Side-chain substitutions in a minibinder against a RelE/ParE toxin

The target is a type II toxin-antitoxin system RelE/ParE family toxin from Gammaproteobacteria.

Target sequence: MQTTKKKKMLTFIETPVFSKSWAAIANDDELSKLQEELMAMPEAGDVIQGTGGVRKLRFGSGNKGKQGGSRVIYFNKLCDGKIYLLLAYPKSVMDDLTSDQKKKLADLAKEL

Starting binder, the first reference: EKKEEWKYIFPSKKGNKLFLSLFEILYPEKLKNLSYKEKLEEFLKYLGGESISENNYYVPADGIEIRVFRDENGKIESMDFAFRERTISQ

Folding the sequences together gives this model.
Amino acid sequence: MQTTKKKKMLTFIETPVFSKSWAAIANDDELSKLQEELMAMPEAGDVIQGTGGVRKLRFGSGNKGKQGGSRVIYFNKLCDGKIYLLLAYPKSVMDDLTSDQKKKLADLAKEL
Amino acid sequence: EKKEEWKYIFPSKKGNKLFLSLFEILYPEKLKNLSYKEKLEEFLKYLGGESISENNYYVPADGIEIRVFRDENGKIESMDFAFRERTISQ
Repeated sequence: MQTTKKKKMLTFIETPVFSKSWAAIANDDELSKLQEELMAMPEAGDVIQGTGGVRKLRFGSGNKGKQGGSRVIYFNKLCDGKIYLLLAYPKSVMDDLTSDQKKKLADLAKEL
Repeated sequence: EKKEEWKYIFPSKKGNKLFLSLFEILYPEKLKNLSYKEKLEEFLKYLGGESISENNYYVPADGIEIRVFRDENGKIESMDFAFRERTISQ
């Protein structure tokens, strides 16, 4: 008799910047959807080169505007079962990160 | 499936400076000509901190804990920021 499926457990860790920036562009229901997406695909999005593994994920936002998306910057430390949500922003705010911004993310990722 | 309650974790001192770096990524023009301590004042405003005392702030609406340390003149000398975390099972 198959009883219980093995539970997949991930700990989501929000920086203060993520918490504030996410609240400006999304709501709690959308946070739950982001978490569900990352539970299913913990390596979603693209690695940002030069950051040591920080990822950028396109995330659909809003209940009406599916074409405009948000970007979520996160770091996946699967060996510890942890996903660090670092910051979020709408597509219009930032296209590509500068080298200085990537270096800031790399320095942060080294400490996670 | 199941979500645990949020927990608040204060990182090492190095982690606190790295949180400011994330703020600088979002608002580079606002911050580029500010000193470190001035950036901390802007960061506190951005987070929406409410004073409990001159030495400590908390951000109760989103549950982020902030500790502010001020010098003898009342200026921010340093800040400690908490992560919040939640474990999810499927």

Every structure here is computed, and every outcome comes from comparing predicted complexes rather than from measurement.

1. What does K3I do to a binder loop lysine that has no steady contact with the target? Prediction: The modelled interaction is essentially unchanged, and the reference stays. Isoleucine only grazes target M9, probably too lightly to matter.

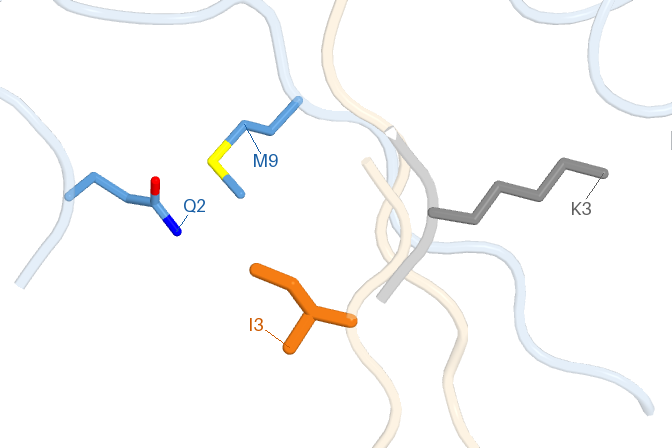
K3I near target Q2 and M9, with the old binder laid onto the new pose; close-ups show the old side chain gray, the new one orange and target residues blue. Here and below, any dashes link polar atoms that lie close in one sampled model; some don't hold up in repeat predictions, and the text doesn't count them.

2. Binder E85, on a strand, lies against target T11 and I13. What follows from E85I? Prediction: Predicted affinity rises, and this candidate becomes the reference. Isoleucine touches the same residues. A nonpolar, beta-branched side chain likely suits both the strand and the neighboring target isoleucine better than a charged one.

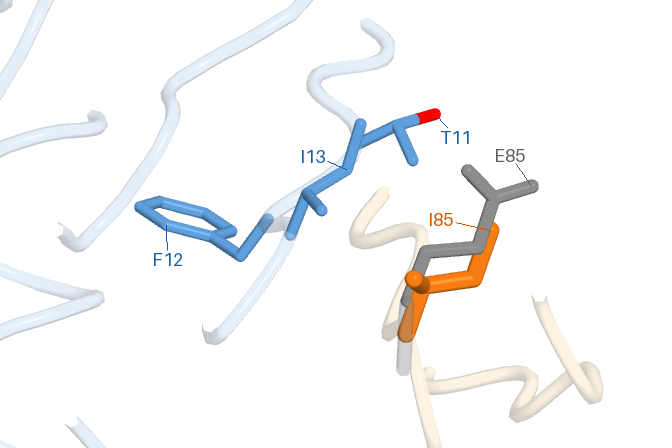
E85I beside target T11, F12 and I13.

3. L22, in the binder's first helix, sits among target T15, V17, L86, L87 and L108. How does L22W fare? Prediction: The modelled interaction gets much weaker, so leucine stays. Tryptophan keeps these neighbors except L87, and elsewhere binder K14 no longer rests against target E111. The large ring probably fits this site poorly.

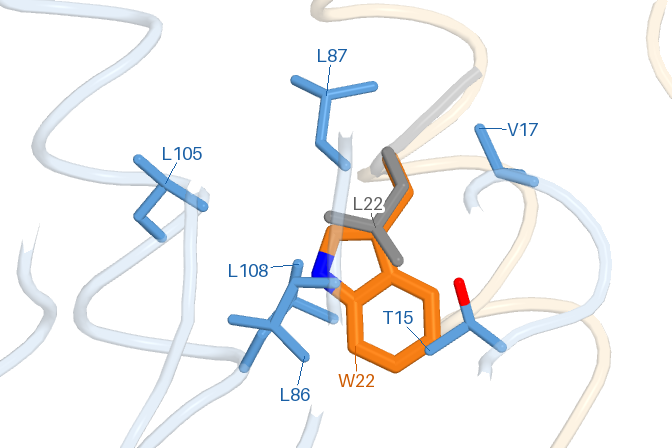
L22W among target T15, V17, L86, L87 and L108.

4. Binder loop residue D62 touches target S19. What happens with D62T? Prediction: Computed affinity rises, and the substitution joins E85I in the reference. Threonine still touches target S19, while backbone hydrogen bonds appear from binder Y46 to target K20 and from binder R84 to target E14. Removing the charge may help the surrounding interface settle, although binder I85 loses contact with target T11.

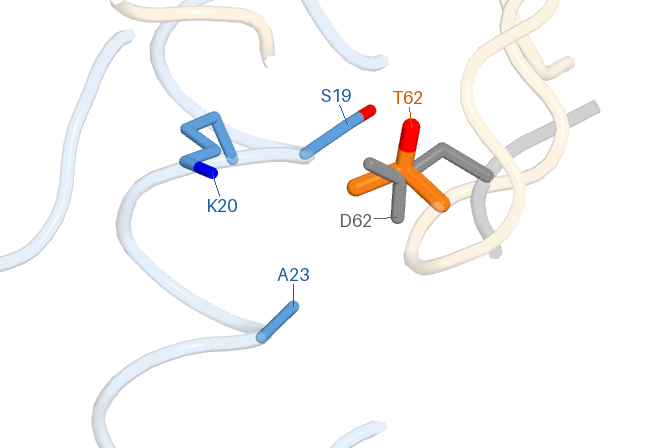
D62T near target S19, K20 and A23.

5. What about L22F, at the binder leucine surrounded by target T15, V17, L86, L87 and L108? Prediction: Predicted affinity falls sharply, and the reference holds. Phenylalanine reaches target L105 but gives up L87. It is still hydrophobic, so the likely trouble is the size and flat shape of its ring.

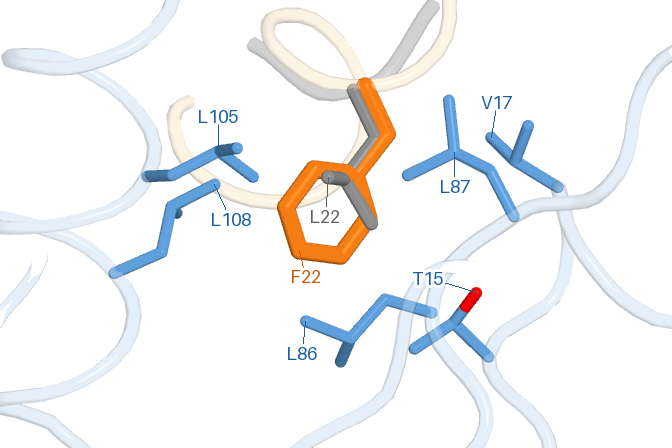
L22F with target T15, V17, L86, L87, L105 and L108.

6. In the reference, binder strand residue F83 meets target I13, T15 and P16. Does adding a hydroxyl through F83Y matter? Prediction: Expected affinity stays about level, and phenylalanine is retained. Tyrosine keeps only the contact with target P16, and the contacts do not explain why that loss costs so little.

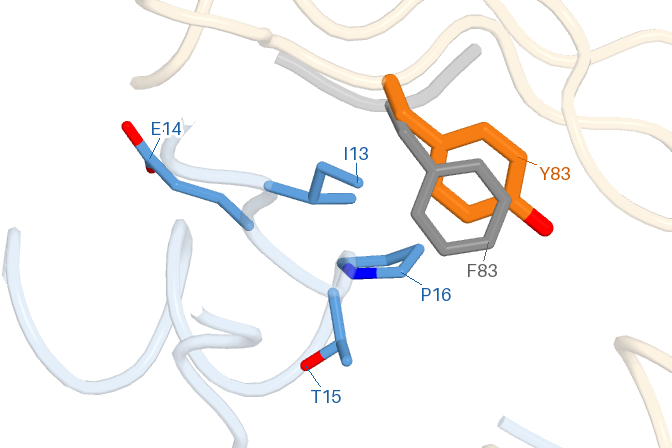
F83Y alongside target I13, E14, T15 and P16.

7. L26, in the binder's first helix, leans on target Y89. What is the effect of L26N? Prediction: The modelled interaction weakens, and the candidate is set aside. Asparagine merely brushes target V17, S21, L87, A88, Y89 and M94. A polar amide is probably a poor replacement for leucine against an aromatic ring.

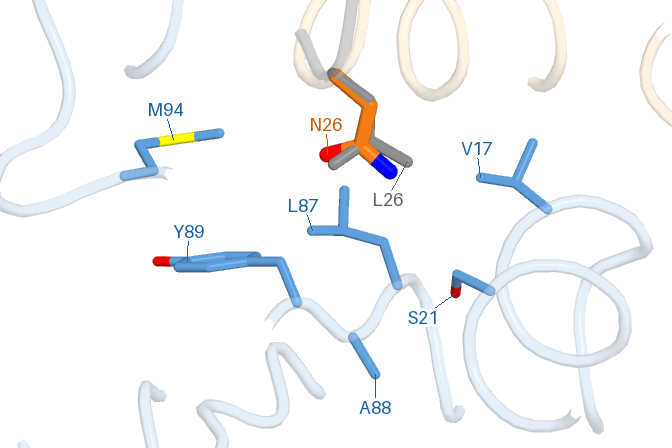
L26N near target V17, S21, L87, A88, Y89 and M94.

8. How does L22Y change things where the binder's leucine meets target T15, V17, L86, L87 and L108? Prediction: There is a large fall in predicted affinity, so L22 remains. Tyrosine keeps target L87 and gains L105, but loses T15. Losing L87 therefore cannot explain all the aromatic results, and a poor fit for bulky rings is the more consistent inference.

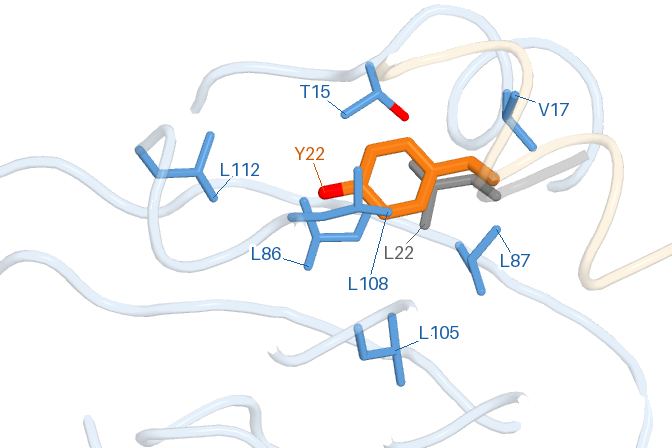
L22Y amid target T15, V17, L86, L87, L105 and L108.

9. I25, in the same binder helix, contacts target L87, M94, Q101, K104 and L105, with a backbone hydrogen bond to Q101. What does I25E do? Prediction: Computed affinity falls, leaving the reference in place. Glutamate keeps that bond and adds another to target Q101, but loses the other neighbors. The extra bond apparently cannot repay the lost nonpolar packing.

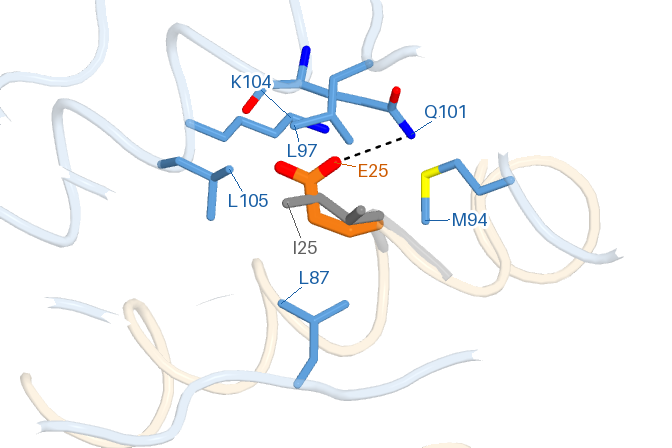
I25E with target L87, M94, Q101, K104 and L105.

10. I25S puts a small side chain where the binder's isoleucine spans target L87, M94 and the helix bearing Q101. What results? Prediction: The modelled interaction gets weaker, and serine is not kept. It touches only target D100 and Q101, though the backbone hydrogen bond survives. Serine seems too short and polar to fill the site.

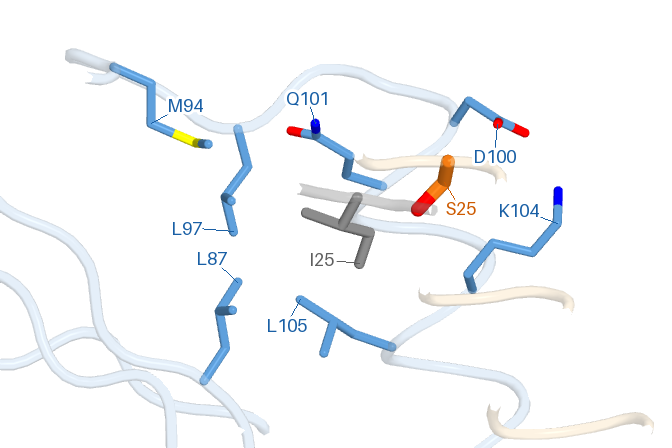
I25S near target L87, M94, D100, Q101, K104 and L105.

11. What if I25H brings a polar ring to that same binder position, between target L87, M94, Q101, K104 and L105? Prediction: Expected affinity drops, so the reference is unchanged. Histidine contacts target M94, L97 and Q101 but misses the rest, and the backbone hydrogen bond disappears. Its shape and polarity probably both match less well than isoleucine's.

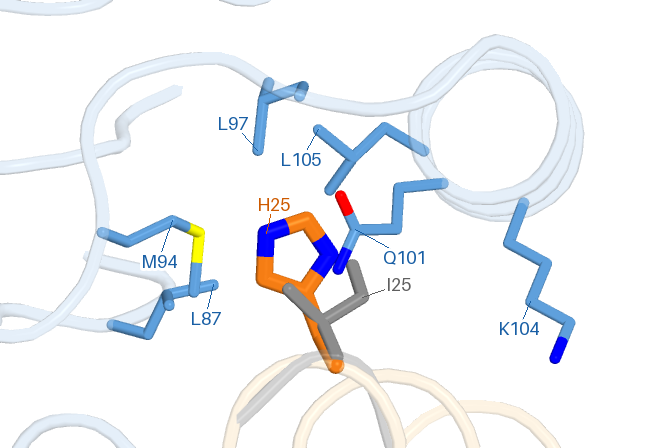
I25H among target L87, M94, L97, Q101, K104 and L105.

12. And I25W, which offers the same target neighbors a large, mostly nonpolar side chain? Prediction: This candidate has a weaker modelled interaction, and I25 stays. Tryptophan reaches all of isoleucine's partners, but the backbone hydrogen bond goes. Binder E24 also loses its salt bridge to target K104, and binder L26 its contact with target Y89. The bulk may displace the helix, suggesting that fit matters here as well as hydrophobicity.

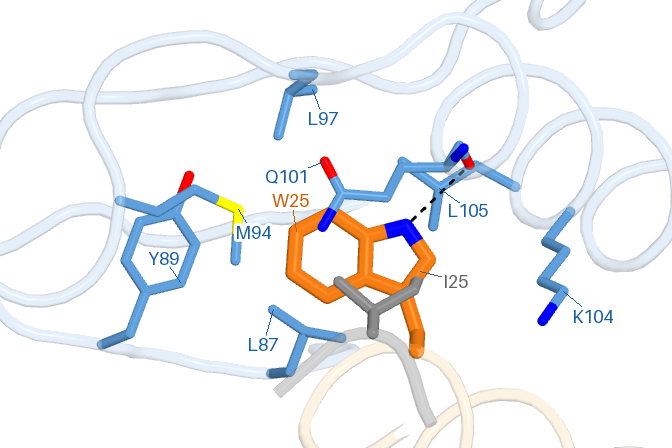
I25W beside target L87, Y89, M94, Q101, K104 and L105.

13. Binder strand residue I66 makes no lasting target contact. What comes of I66V? Prediction: Predicted affinity hardly moves, and the reference stands. Valine also stays clear of the target, so trimming a carbon here probably leaves the interface much as it is.

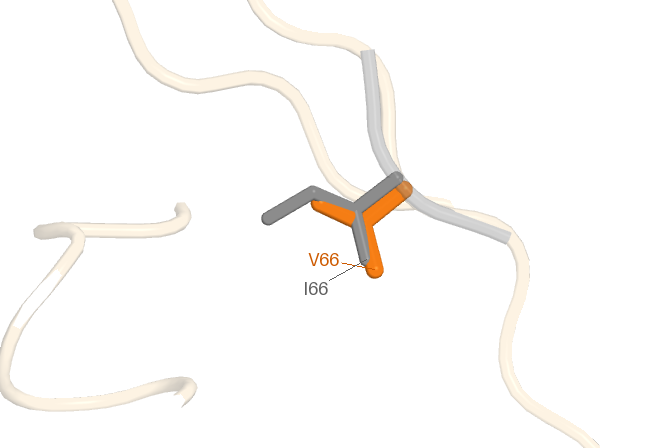
I66V, with no target residue close enough to be drawn.

14. Binder S21, in the first helix, rests against target K104. Does S21Q make a difference? Prediction: The modelled interaction is about as strong as before, and serine stays. Glutamine touches the same lysine, and its extra length appears to find nothing more to hold.

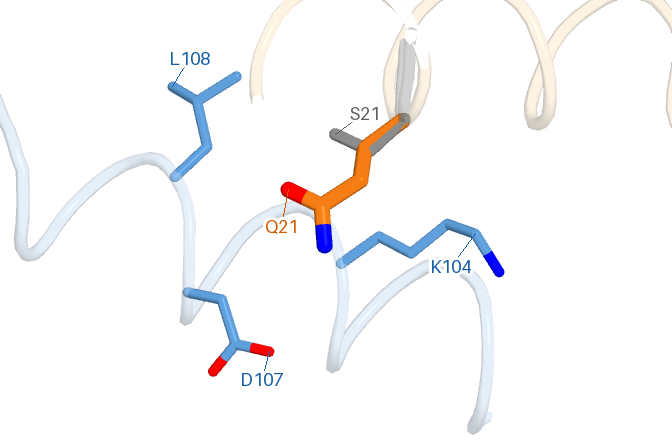
S21Q near target K104, D107 and L108.

15. Binder I88 pairs its strand backbone with target L10 and nestles against target F12, Q35 and M39. How does I88T compare? Prediction: Computed affinity falls, so isoleucine is retained. Threonine preserves the backbone hydrogen bond and the contacts with target F12 and M39, but loses Q35. Both residues are beta-branched, which points to the smaller nonpolar surface as the likely cost.

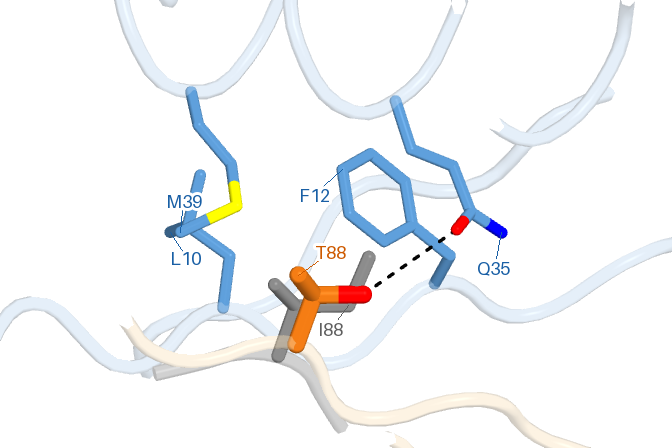
I88T with target L10, F12, Q35 and M39.

16. Binder loop residue F81 sits against target P16. What does F81L bring? Prediction: The modelled interaction gets stronger, making this candidate the reference. Leucine still meets target P16, and binder Y46 gains contact with target V17, although salt bridges from binder E24 to target K104 and from binder R84 to target D28 are lost. The smaller side chain may let this region seat more closely.

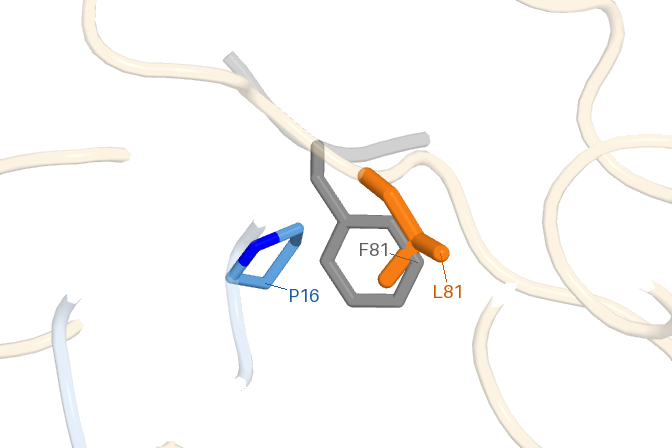
F81L next to target P16.

17. Binder helix residue E24 now touches target K104 without a salt bridge. What happens when E24Q removes its charge? Prediction: Expected affinity shows little change, and glutamate remains. Glutamine keeps the contact, suggesting that the charge contributes little in this reference.

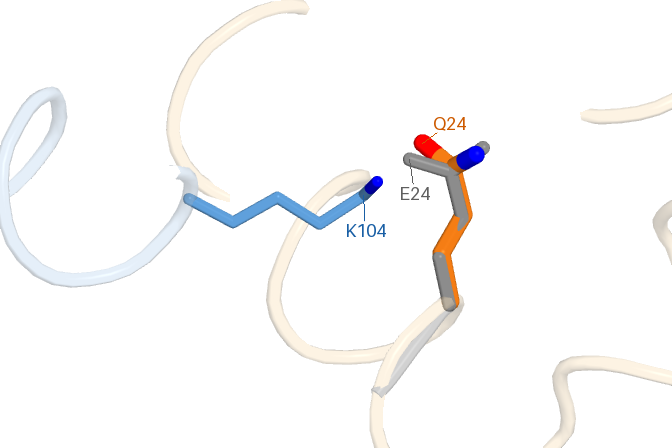
E24Q next to target K104.

The best design overall carries E85I, D62T and F81L. Its interface is confidently modelled, and its predicted affinity is far higher than that of the starting binder.

Final sequence: EKKEEWKYIFPSKKGNKLFLSLFEILYPEKLKNLSYKEKLEEFLKYLGGESISENNYYVPATGIEIRVFRDENGKIESMDLAFRIRTISQ

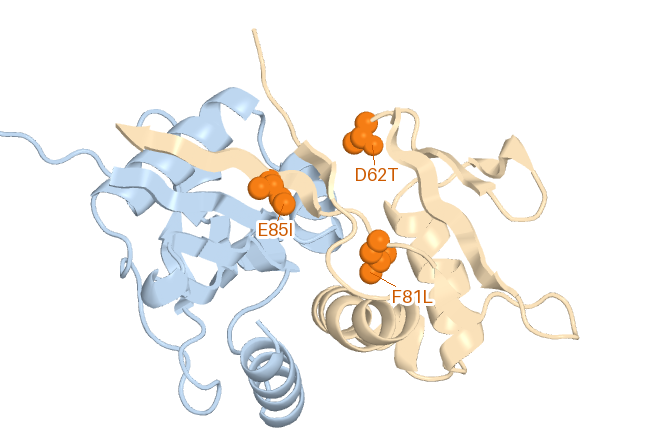
The whole final complex, with the target pale blue, the binder pale orange and the side chains that differ from the start as orange spheres.

The predictions favor a binder helix that presents medium-sized aliphatic side chains to the target's nonpolar surface. Binder L22, against target V17, L86, L87 and L108, is the most sensitive position tested, and every aromatic tried there is very costly. Binder I25 outperforms charged, small polar and ring-bearing replacements, while binder L26 suits target Y89 better than asparagine does.

They also favor a binder strand whose R84, R86, I88 and Q90 pair backbone to backbone with target E14, F12, L10 and K8, with isoleucine preferred to threonine at binder position 88. Nearby in the binder, leucine is preferred to phenylalanine at 81, against target P16. Isoleucine at 85 and threonine at 62 do better than the acidic originals, although neither keeps a steady target contact in the final model.

The substitutions tried at binder positions 3, 21, 24, 66 and 83 make little predicted difference. What the predictions disfavor is a bulky ring at binder position 22 or 25, or a polar side chain at 25, 26 or 88.